Interviewer: The target is the catalytic subunit of molybdopterin synthase from Alphaproteobacteria: MDEMAHIRVQKAPFDVAQELAALQKKGADIGALVSFTGLVREFDNDRRITKLTLEHYPAMTERQLHAIAAEAETRFSLVHCQVIHRFGPLHPGDPIVLVITAARHRKAAFEGAEFLMDWLKTKAPFWKKEESSNGSQWVAAQESDDLAAQKWTAPTVKPNGH

The starting binder is a nanobody: QVQLQESGGGLVQPGGSLRLSCAASGFTFSSYSMSWVRQAPGEGREWVSGINSGFGIKFYADSVKGRFTIARDNVKNTLYLLMDSLKSDDTAVYYCARFDVSKSKTKEESIHWGQGTQVTVSS

Folding the sequences together gives this model.
């Protein structure tokens, strides 16, 4: 993987401060950095999650993440971005995902990060299995995430026009 | 009742072109991300290209990037793969696949496969 990939899909945890520092060094024209860290949560009701396992198809996942990061950089004129997504077994409080966007101005950095996270929650090819004291189940994406992602839908292009 | 039917395969010389089609029925086609996956003789299945629903973003394996183009027609419920500059290494059965990402089932249960169409690139 060359330096332009910006993408890591890994079991190992990541260091947010180290990743932020590395991004600052890459761009002379960075006026804003935005970072988002997703964590494994417990439910508040009687049910508590003890383990979350994520599966994926490695080659497909990596190509799709690379492509969506490149799209975000183009669409929002980002200077750079970083996406790190974990897989395998995770426990409550563990980091799952890190998204960092770097841009000249704050609006682009915020929108880029939101765009990337909305895609990750709704389209990224990760399958989640939750385990609790009550058993295990595979988890679907939330309806609210699907609704949030709709604002990024590309304009429809008629098929006869390509 | 998900049904995926591929067509457009055949025998072609190196450097040639083919257009694969996949007719989809039994679901709301426009709501799903779709992929092409191929299997060469004696090998496992290799993901080739995908297109998201909603986001409209196209994805390609490195082995086909720049030569293949994925497209979808949500009016005709049809997925396409335009293959240019074909090489002998592209010889495979090509499958249309619907990947139900982020669903309450295993990843194996989340893939709906077509029957496949043979592409043979040979002198």
């Amino acid at each position: 993987m060359d330096e332009m990939a910006h993408i890591r899909v890994q079991k190992a945890p990541f260091d947010v401060a180290q990743e932020l520092a590395a991004l600052q060094k890459k761009g002379a024209d960075i006026g804003a950095l935005v970072s988002f860290t997703g964590l494994v949560r417990e439910f508040d009701n009687d049910r508590r999650i003890t383990k979350l396992t994520l599966e994926h198809y490695p080659a497909m996942t990596e190509r799709q993440l690379h492509a969506i990061a490149a799209e975000a950089e183009t669409r929002f004129s980002l200077v750079h971005c970083q996406v790190i997504h974990r897989f395998g077994p995770l426990h409550p409080g563990d980091p799952i995902v890190l998204v960092i966007t770097a841009a000249r101005h704050r609006k682009a950095a915020f929108e880029g990060a939101e765009f990337l996270m909305d895609w990750l929650k709704t389209k990224a090819p990760f399958w989640k299995k939750e385990e609790s004291s009550n058993g295990s189940q595979w988890v679907a994406a939330q309806e609210s995430d699907d609704l949030a992602a709709q604002k990024w839908t590309a304009p429809t292009v008629k098929p006869n026009g390509h | 009742q998900v049904q995926l039917q591929e067509s457009g395969g055949g025998l072609v010389q190196p450097g040639g072109s083919l257009r694969l089609s996949c007719a989809a029925s039994g679901f709301t086609f426009s709501s799903y991300s779709m992929s092409w996956v191929r299997q060469a003789p004696g090998e496992g299945r290799e993901w080739v290209s995908g297109i998201n629903s909603g986001f409209g973003i196209k994805f390609y394996a490195d082995s086909v990037k720049g030569r293949f183009t994925i497209a979808r027609d949500n009016v005709k419920n049809t997925l396409y793969l335009l293959m240019d500059s074909l090489k002998s290494d592209d010889t495979a059965v090509y499958y249309c696949a619907r990947f139900d990402v982020s669903k309450s089932k295993t990843k194996e249960e989340s893939i709906h496969w077509g029957q496949g169409t043979q592409v043979t690139v040979s002198s």

Where do they meet?

Designer: Numbering each chain sequentially, without an antibody scheme, the binder's CDR2 and nearby framework lie against target helices carrying Met60, Arg63, Trp119 and Lys123. CDR3 covers the target's strand residues Trp127 and Trp138 and the loops around Tyr57, Pro125 and Ala141. All the structures and binding effects we discuss are computed predictions, not measurements.

Interviewer: The first step pairs N52Y in CDR2 with S110K in CDR3. Asn52 hydrogen-bonds to target Trp119 and rests against Lys123, while Ser110 hydrogen-bonds to target Trp127. Does the pair give better affinity than the start?

Designer: No, predicted affinity is poorer, so the start remains the incumbent, our best design so far. The variant cannot be placed reliably on the target. Both larger side chains could disrupt hydrogen bonds, but their effects cannot be separated.

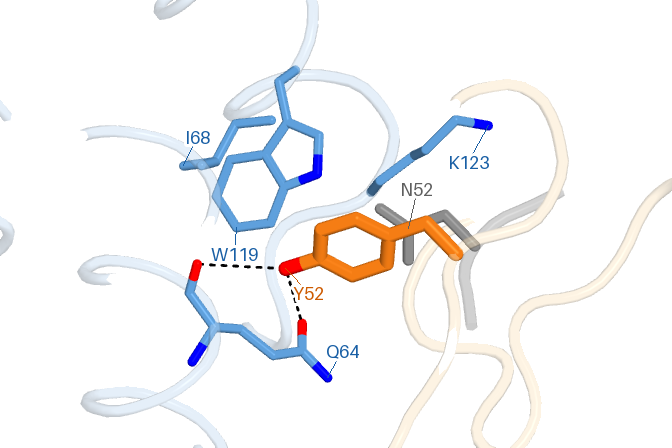
N52Y near target Gln64, Trp119 and Lys123, with the old side chain gray, the new one orange and target residues blue. Dashes in these pictures mark polar contacts in a single prediction; only those that persist from model to model count as bonds in the text.

Interviewer: In CDR3, Ser102 lies against target Ala141, their backbones hydrogen-bonded, and Lys105 grazes target Trp127 and Trp138. Does S102F with K105W strengthen the hold?

Designer: No, predicted binding gets far weaker. There is no dependable structure to inspect, though two bulky aromatic groups may be more than this loop can accommodate.

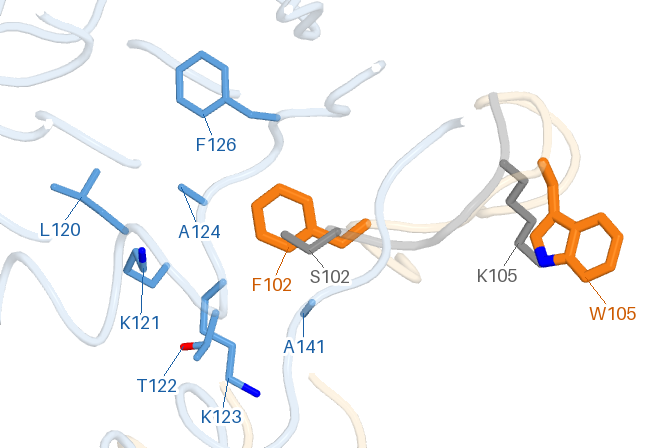
The S102F and K105W variant, with target Lys121, Phe126 and Ala141.

Interviewer: Thr106 in CDR3 leans on target Trp138. Suppose someone swaps in T106V. Is that an upgrade?

Designer: No, a large predicted downgrade. Valine is nearly the same size, with a methyl replacing the hydroxyl. Without a trustworthy pose, contacts cannot explain why that costs so much.

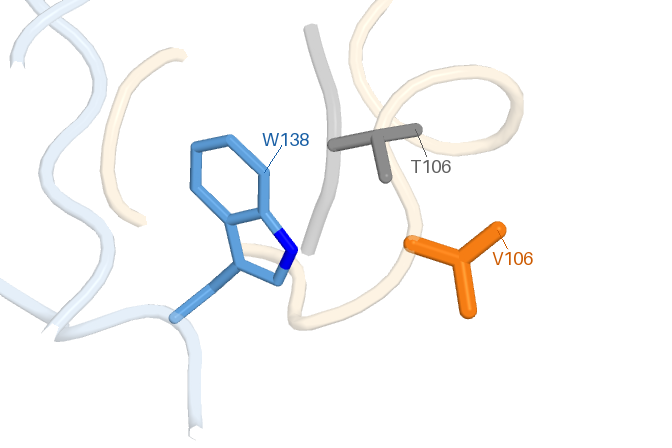
T106V laid onto the earlier design's pose, beside target Trp138.

Interviewer: Ser53 in CDR2 hydrogen-bonds to target Lys123, and Ser102 still pairs with target Ala141. Which binds more tightly, the incumbent or a variant with S53W and S102M?

Designer: Neither; they look equivalent in the predictions, and the incumbent stays. Trp53 meets target Lys123 and Thr153, while Met102 keeps the backbone bond and adds contact with target Lys121 and Phe126. However, binder positions 52, 53 and 54 lose hydrogen bonds, which may offset the extra packing.

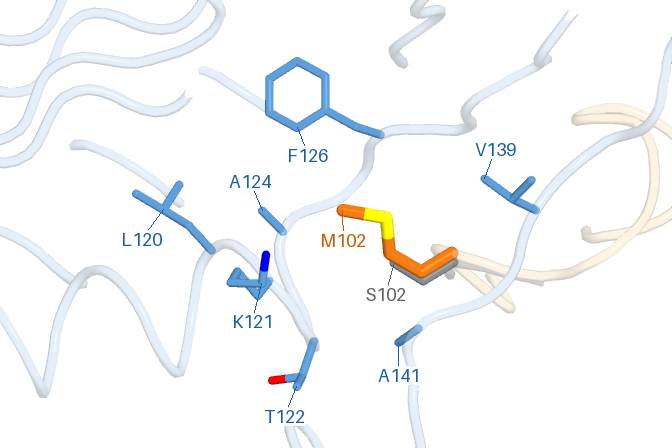
S102M among target Lys121, Phe126 and Ala141.

Interviewer: The side chain of Ser104 in CDR3 hydrogen-bonds to the backbone of target Trp138. Does S104G improve affinity?

Designer: Yes, computed affinity is better, and this becomes the incumbent. Gly104 only skims target Trp138, Val139 and Ala140, and binder Lys107 loses its packing against target Tyr57, so the contacts do not explain the gain. Glycine may permit a more comfortable turn in the loop.

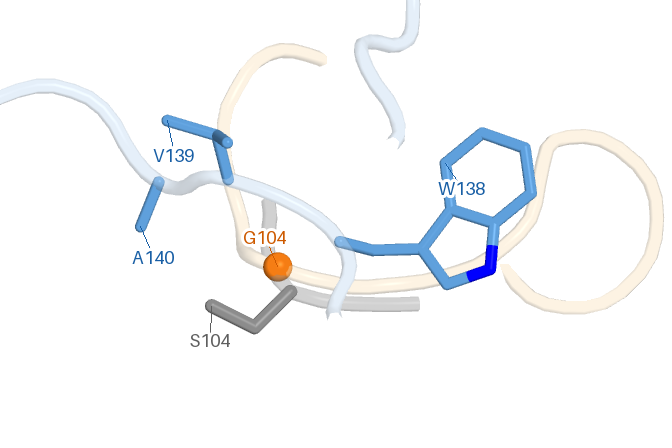
S104G beside target Trp138, Val139 and Ala140.

Interviewer: Back to Ser102 and its pairing with target Ala141. Does S102N strengthen the binder's grip?

Designer: Yes, predicted binding is far stronger, and the substitution is carried forward with S104G. Asn102 preserves the Ala141 contacts and adds a hydrogen bond to the backbone of target Lys121. Its amide probably reaches a partner that the shorter serine cannot.

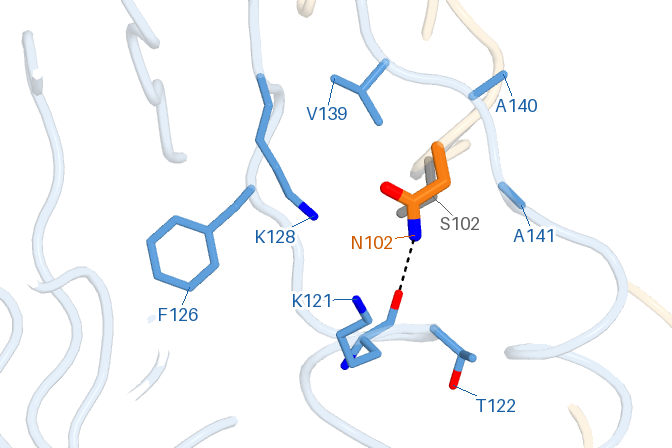
S102N with target Lys121, Thr122 and Ala141.

Interviewer: Nearby in CDR3, Asp100 uses its backbone to hydrogen-bond to target Trp127. Would D100I be an upgrade together with N102D, which replaces that amide?

Designer: No, the modelled downgrade is large, and no reliable arrangement emerges. Aspartate cannot donate a hydrogen bond to a backbone carbonyl as asparagine can, which may matter, but the isoleucine could also be responsible.

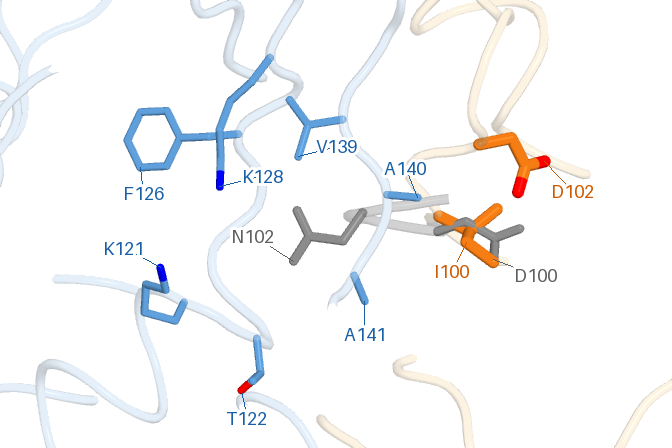
N102D and D100I laid onto the earlier design's pose, with target Lys121, Phe126 and Ala141.

Interviewer: Phe99 in CDR3 sits against target Tyr57, Met60 and Trp127, and Thr106 against target Trp138. Compare F99I plus T106G with the incumbent: which binds more tightly?

Designer: The variant is predicted to, so both substitutions join the incumbent. Ile99 keeps Met60 and Trp127 but gives up Tyr57, and Gly106 only brushes the two target tryptophans. Elsewhere, binder Trp47 reaches target Gln64, and binder Gly54 gains a backbone bond with target Ala154. Smaller side chains may let the nanobody settle better, though neither substitution can take the credit alone.

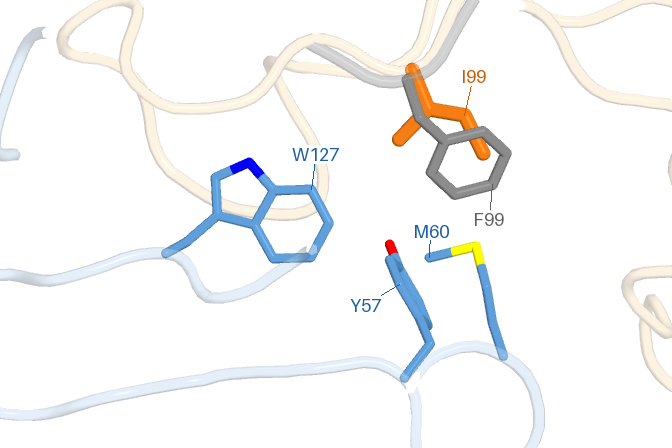
F99I beside target Tyr57, Met60 and Trp127.

Interviewer: Val101 in CDR3 touches target Pro125 and Trp127, while Lys105 remains at the fringe of target Trp127 and Trp138. Does V101Y with K105W give better affinity?

Designer: No, far poorer predicted affinity. Tyr101 adds contact with target Phe126 and Trp105 stays peripheral, but binder Asn52 loses its hold on target Trp119 and Lys123. Added bulk in CDR3 may shift the binder at CDR2's expense.

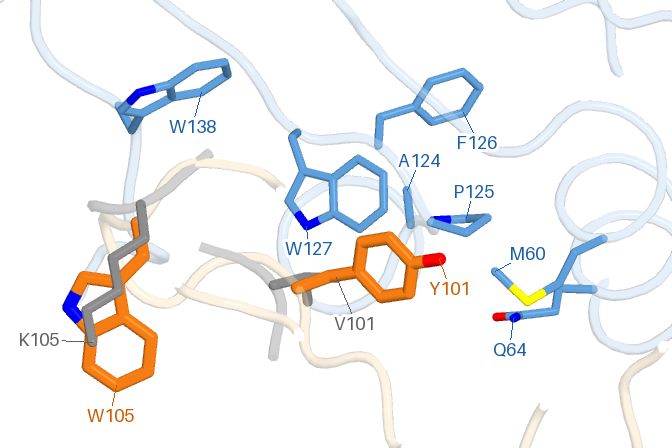
V101Y and K105W with target Pro125, Phe126, Trp127 and Trp138.

Interviewer: In the incumbent, Gly104 now shares a backbone hydrogen bond with target Val139. Does G104Y strengthen binding?

Designer: No, binding is expected to weaken. Tyr104 lies against target Val139 and Ala140, but the backbone bond is gone. Since glycine outranks serine too, backbone freedom seems more valuable here than side-chain contact.

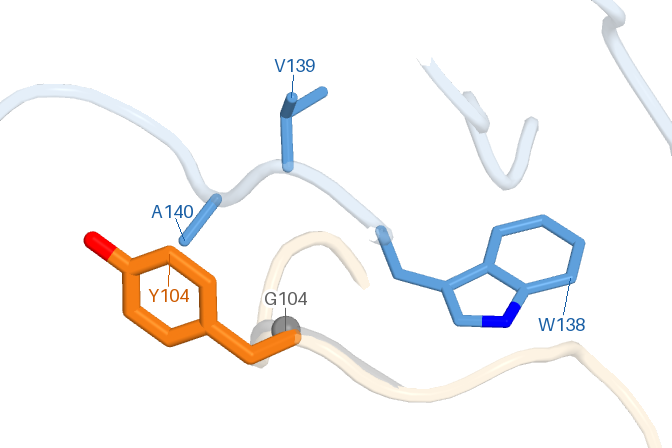
G104Y beside target Trp138, Val139 and Ala140.

Interviewer: Phe55 in CDR2 nestles among target Phe115, Trp119, Lys123, Ala149 and Trp152. Suppose F55V goes in. Is it an upgrade?

Designer: No, a computed downgrade. Val55 makes only glancing contact with target Thr153. Although hydrophobic, valine is probably too short to fill this largely aromatic pocket between helices.

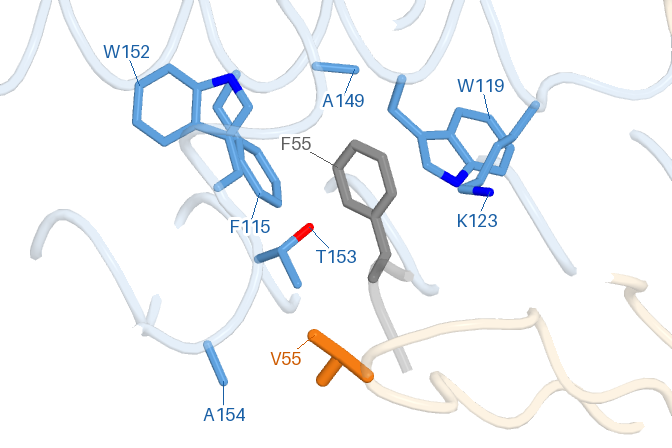
F55V with target Phe115, Trp119, Trp152 and Thr153.

Interviewer: Asn52 hydrogen-bonds to target Trp119, and Asn102 to the backbone of target Lys121. Between the incumbent and N52D with N102L, which binds more tightly?

Designer: The incumbent, by prediction. Asp52 scarcely reaches Trp119. Leu102 keeps the backbone pairing with target Ala141 and spreads across Thr122, Lys128, Val139 and Ala140, but loses the Lys121 bond. The broader packing apparently fails to repay the lost hydrogen bonds, though either substitution could dominate.

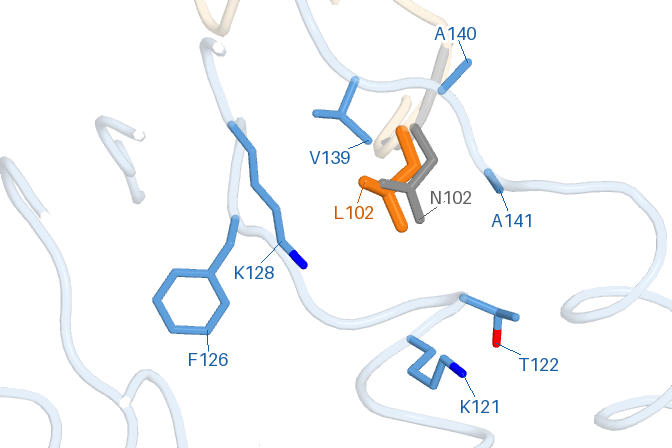
N102L among target Lys121, Thr122, Lys128 and Ala141.

Interviewer: Take N52L alone, again replacing the asparagine that touches target Trp119 and Lys123. Is affinity better?

Designer: No, modelled affinity is poorer. Leu52 rests on target Gln64 and Trp119 without the hydrogen bond, and binder Gly54 loses its backbone bond to target Ala154. Leucine is of similar size, which suggests that the polar amide matters.

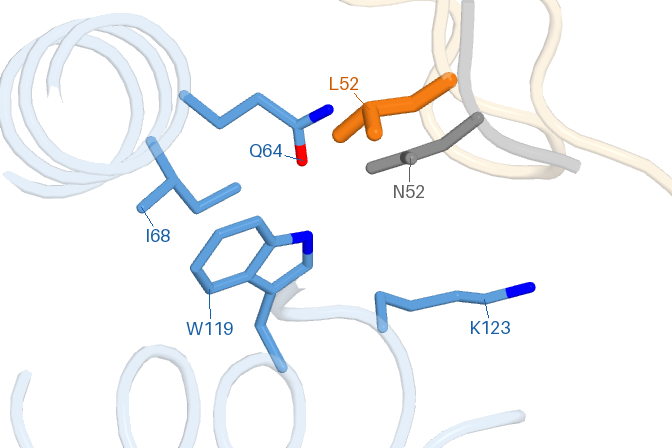
N52L near target Gln64, Trp119 and Lys123.

Interviewer: Lys105 has only that faint contact with target Trp127 and Trp138. Does K105M strengthen the hold?

Designer: No, predicted binding stays roughly where it is, so lysine remains. Met105 is just as marginal, although binder Lys107 gains contact with target Glu55. The charge at 105 probably contributes little.

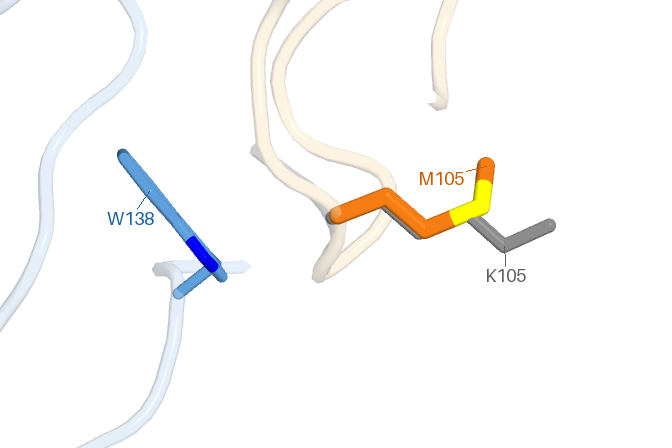
K105M beside target Trp138.

Interviewer: Glu108 in CDR3 just brushes target Tyr57. Would swapping in E108Y be an upgrade?

Designer: No, more of a wash in the predictions, and it is not kept. Binder Lys107 gains a backbone hydrogen bond to Tyr57, but Tyr108 itself hardly engages, probably because it sits at the rim of the interface.

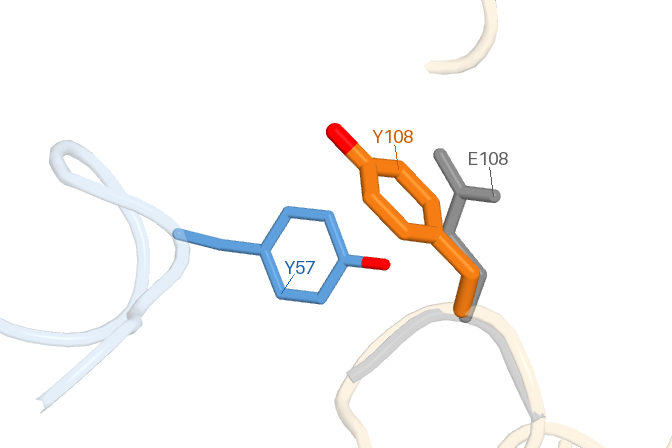
E108Y beside target Tyr57.

Interviewer: Consider V101L with K105Q, replacing the valine against target Pro125 and Trp127 and the lysine skirting the target tryptophans. Does the variant or the incumbent bind more tightly?

Designer: The incumbent is predicted to. Leu101 adds contact with target Lys123, while Gln105 stays at the edge. Because position 105 tolerates methionine, a poorer fit of leucine is plausible, but that substitution is not isolated and the contacts show no clear cause.

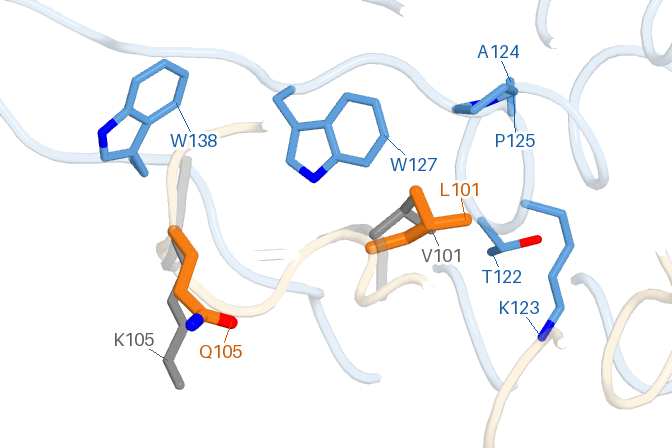
V101L and K105Q with target Lys123, Pro125, Trp127 and Trp138.

Interviewer: Which design ranks best overall?

Designer: The one carrying F99I, S102N, S104G and T106G. It has a confidently modelled interface and is predicted to bind far better than the start. Its sequence is: QVQLQESGGGLVQPGGSLRLSCAASGFTFSSYSMSWVRQAPGEGREWVSGINSGFGIKFYADSVKGRFTIARDNVKNTLYLLMDSLKSDDTAVYYCARIDVNKGKGKEESIHWGQGTQVTVSS

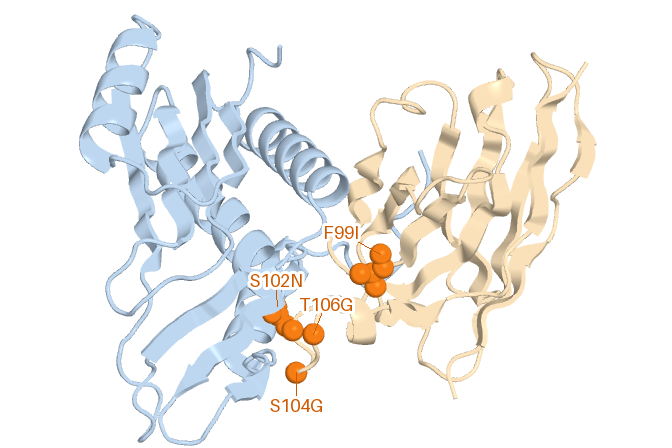
The whole final complex, with the target pale blue, the binder pale orange and side chains that differ from the start as orange spheres.

Interviewer: What does this target want from a binder?

Designer: In CDR2, the predictions favor an aromatic ring at 55 for the pocket around target Phe115, Trp119 and Trp152, and asparagine at 52 to hydrogen-bond with Trp119. In CDR3, they favor asparagine at 102, bridging the target backbone at Lys121 and Ala141, and glycine at 104. Isoleucine at 99 and glycine at 106 are favored as a pair, with a compact valine retained at 101.

The modelled interface also rests on framework Trp47 against target Met60, a salt bridge from binder Asp62 to target Arg63, and binder Lys107 and Ser110 against target Trp127, although no step isolates their contributions. Binder positions 105 and 108 seem to offer little to gain.

The predictions argue against shrinking 55 to valine, or placing leucine at 52, tyrosine at 104 or valine at 106. Enlarging 101 and putting tryptophan at 105 look risky too, though that evidence comes only from paired substitutions. Overall, they favor a filled aromatic pocket, well-placed amides and a compact CDR3 over extra bulk that costs hydrogen bonds.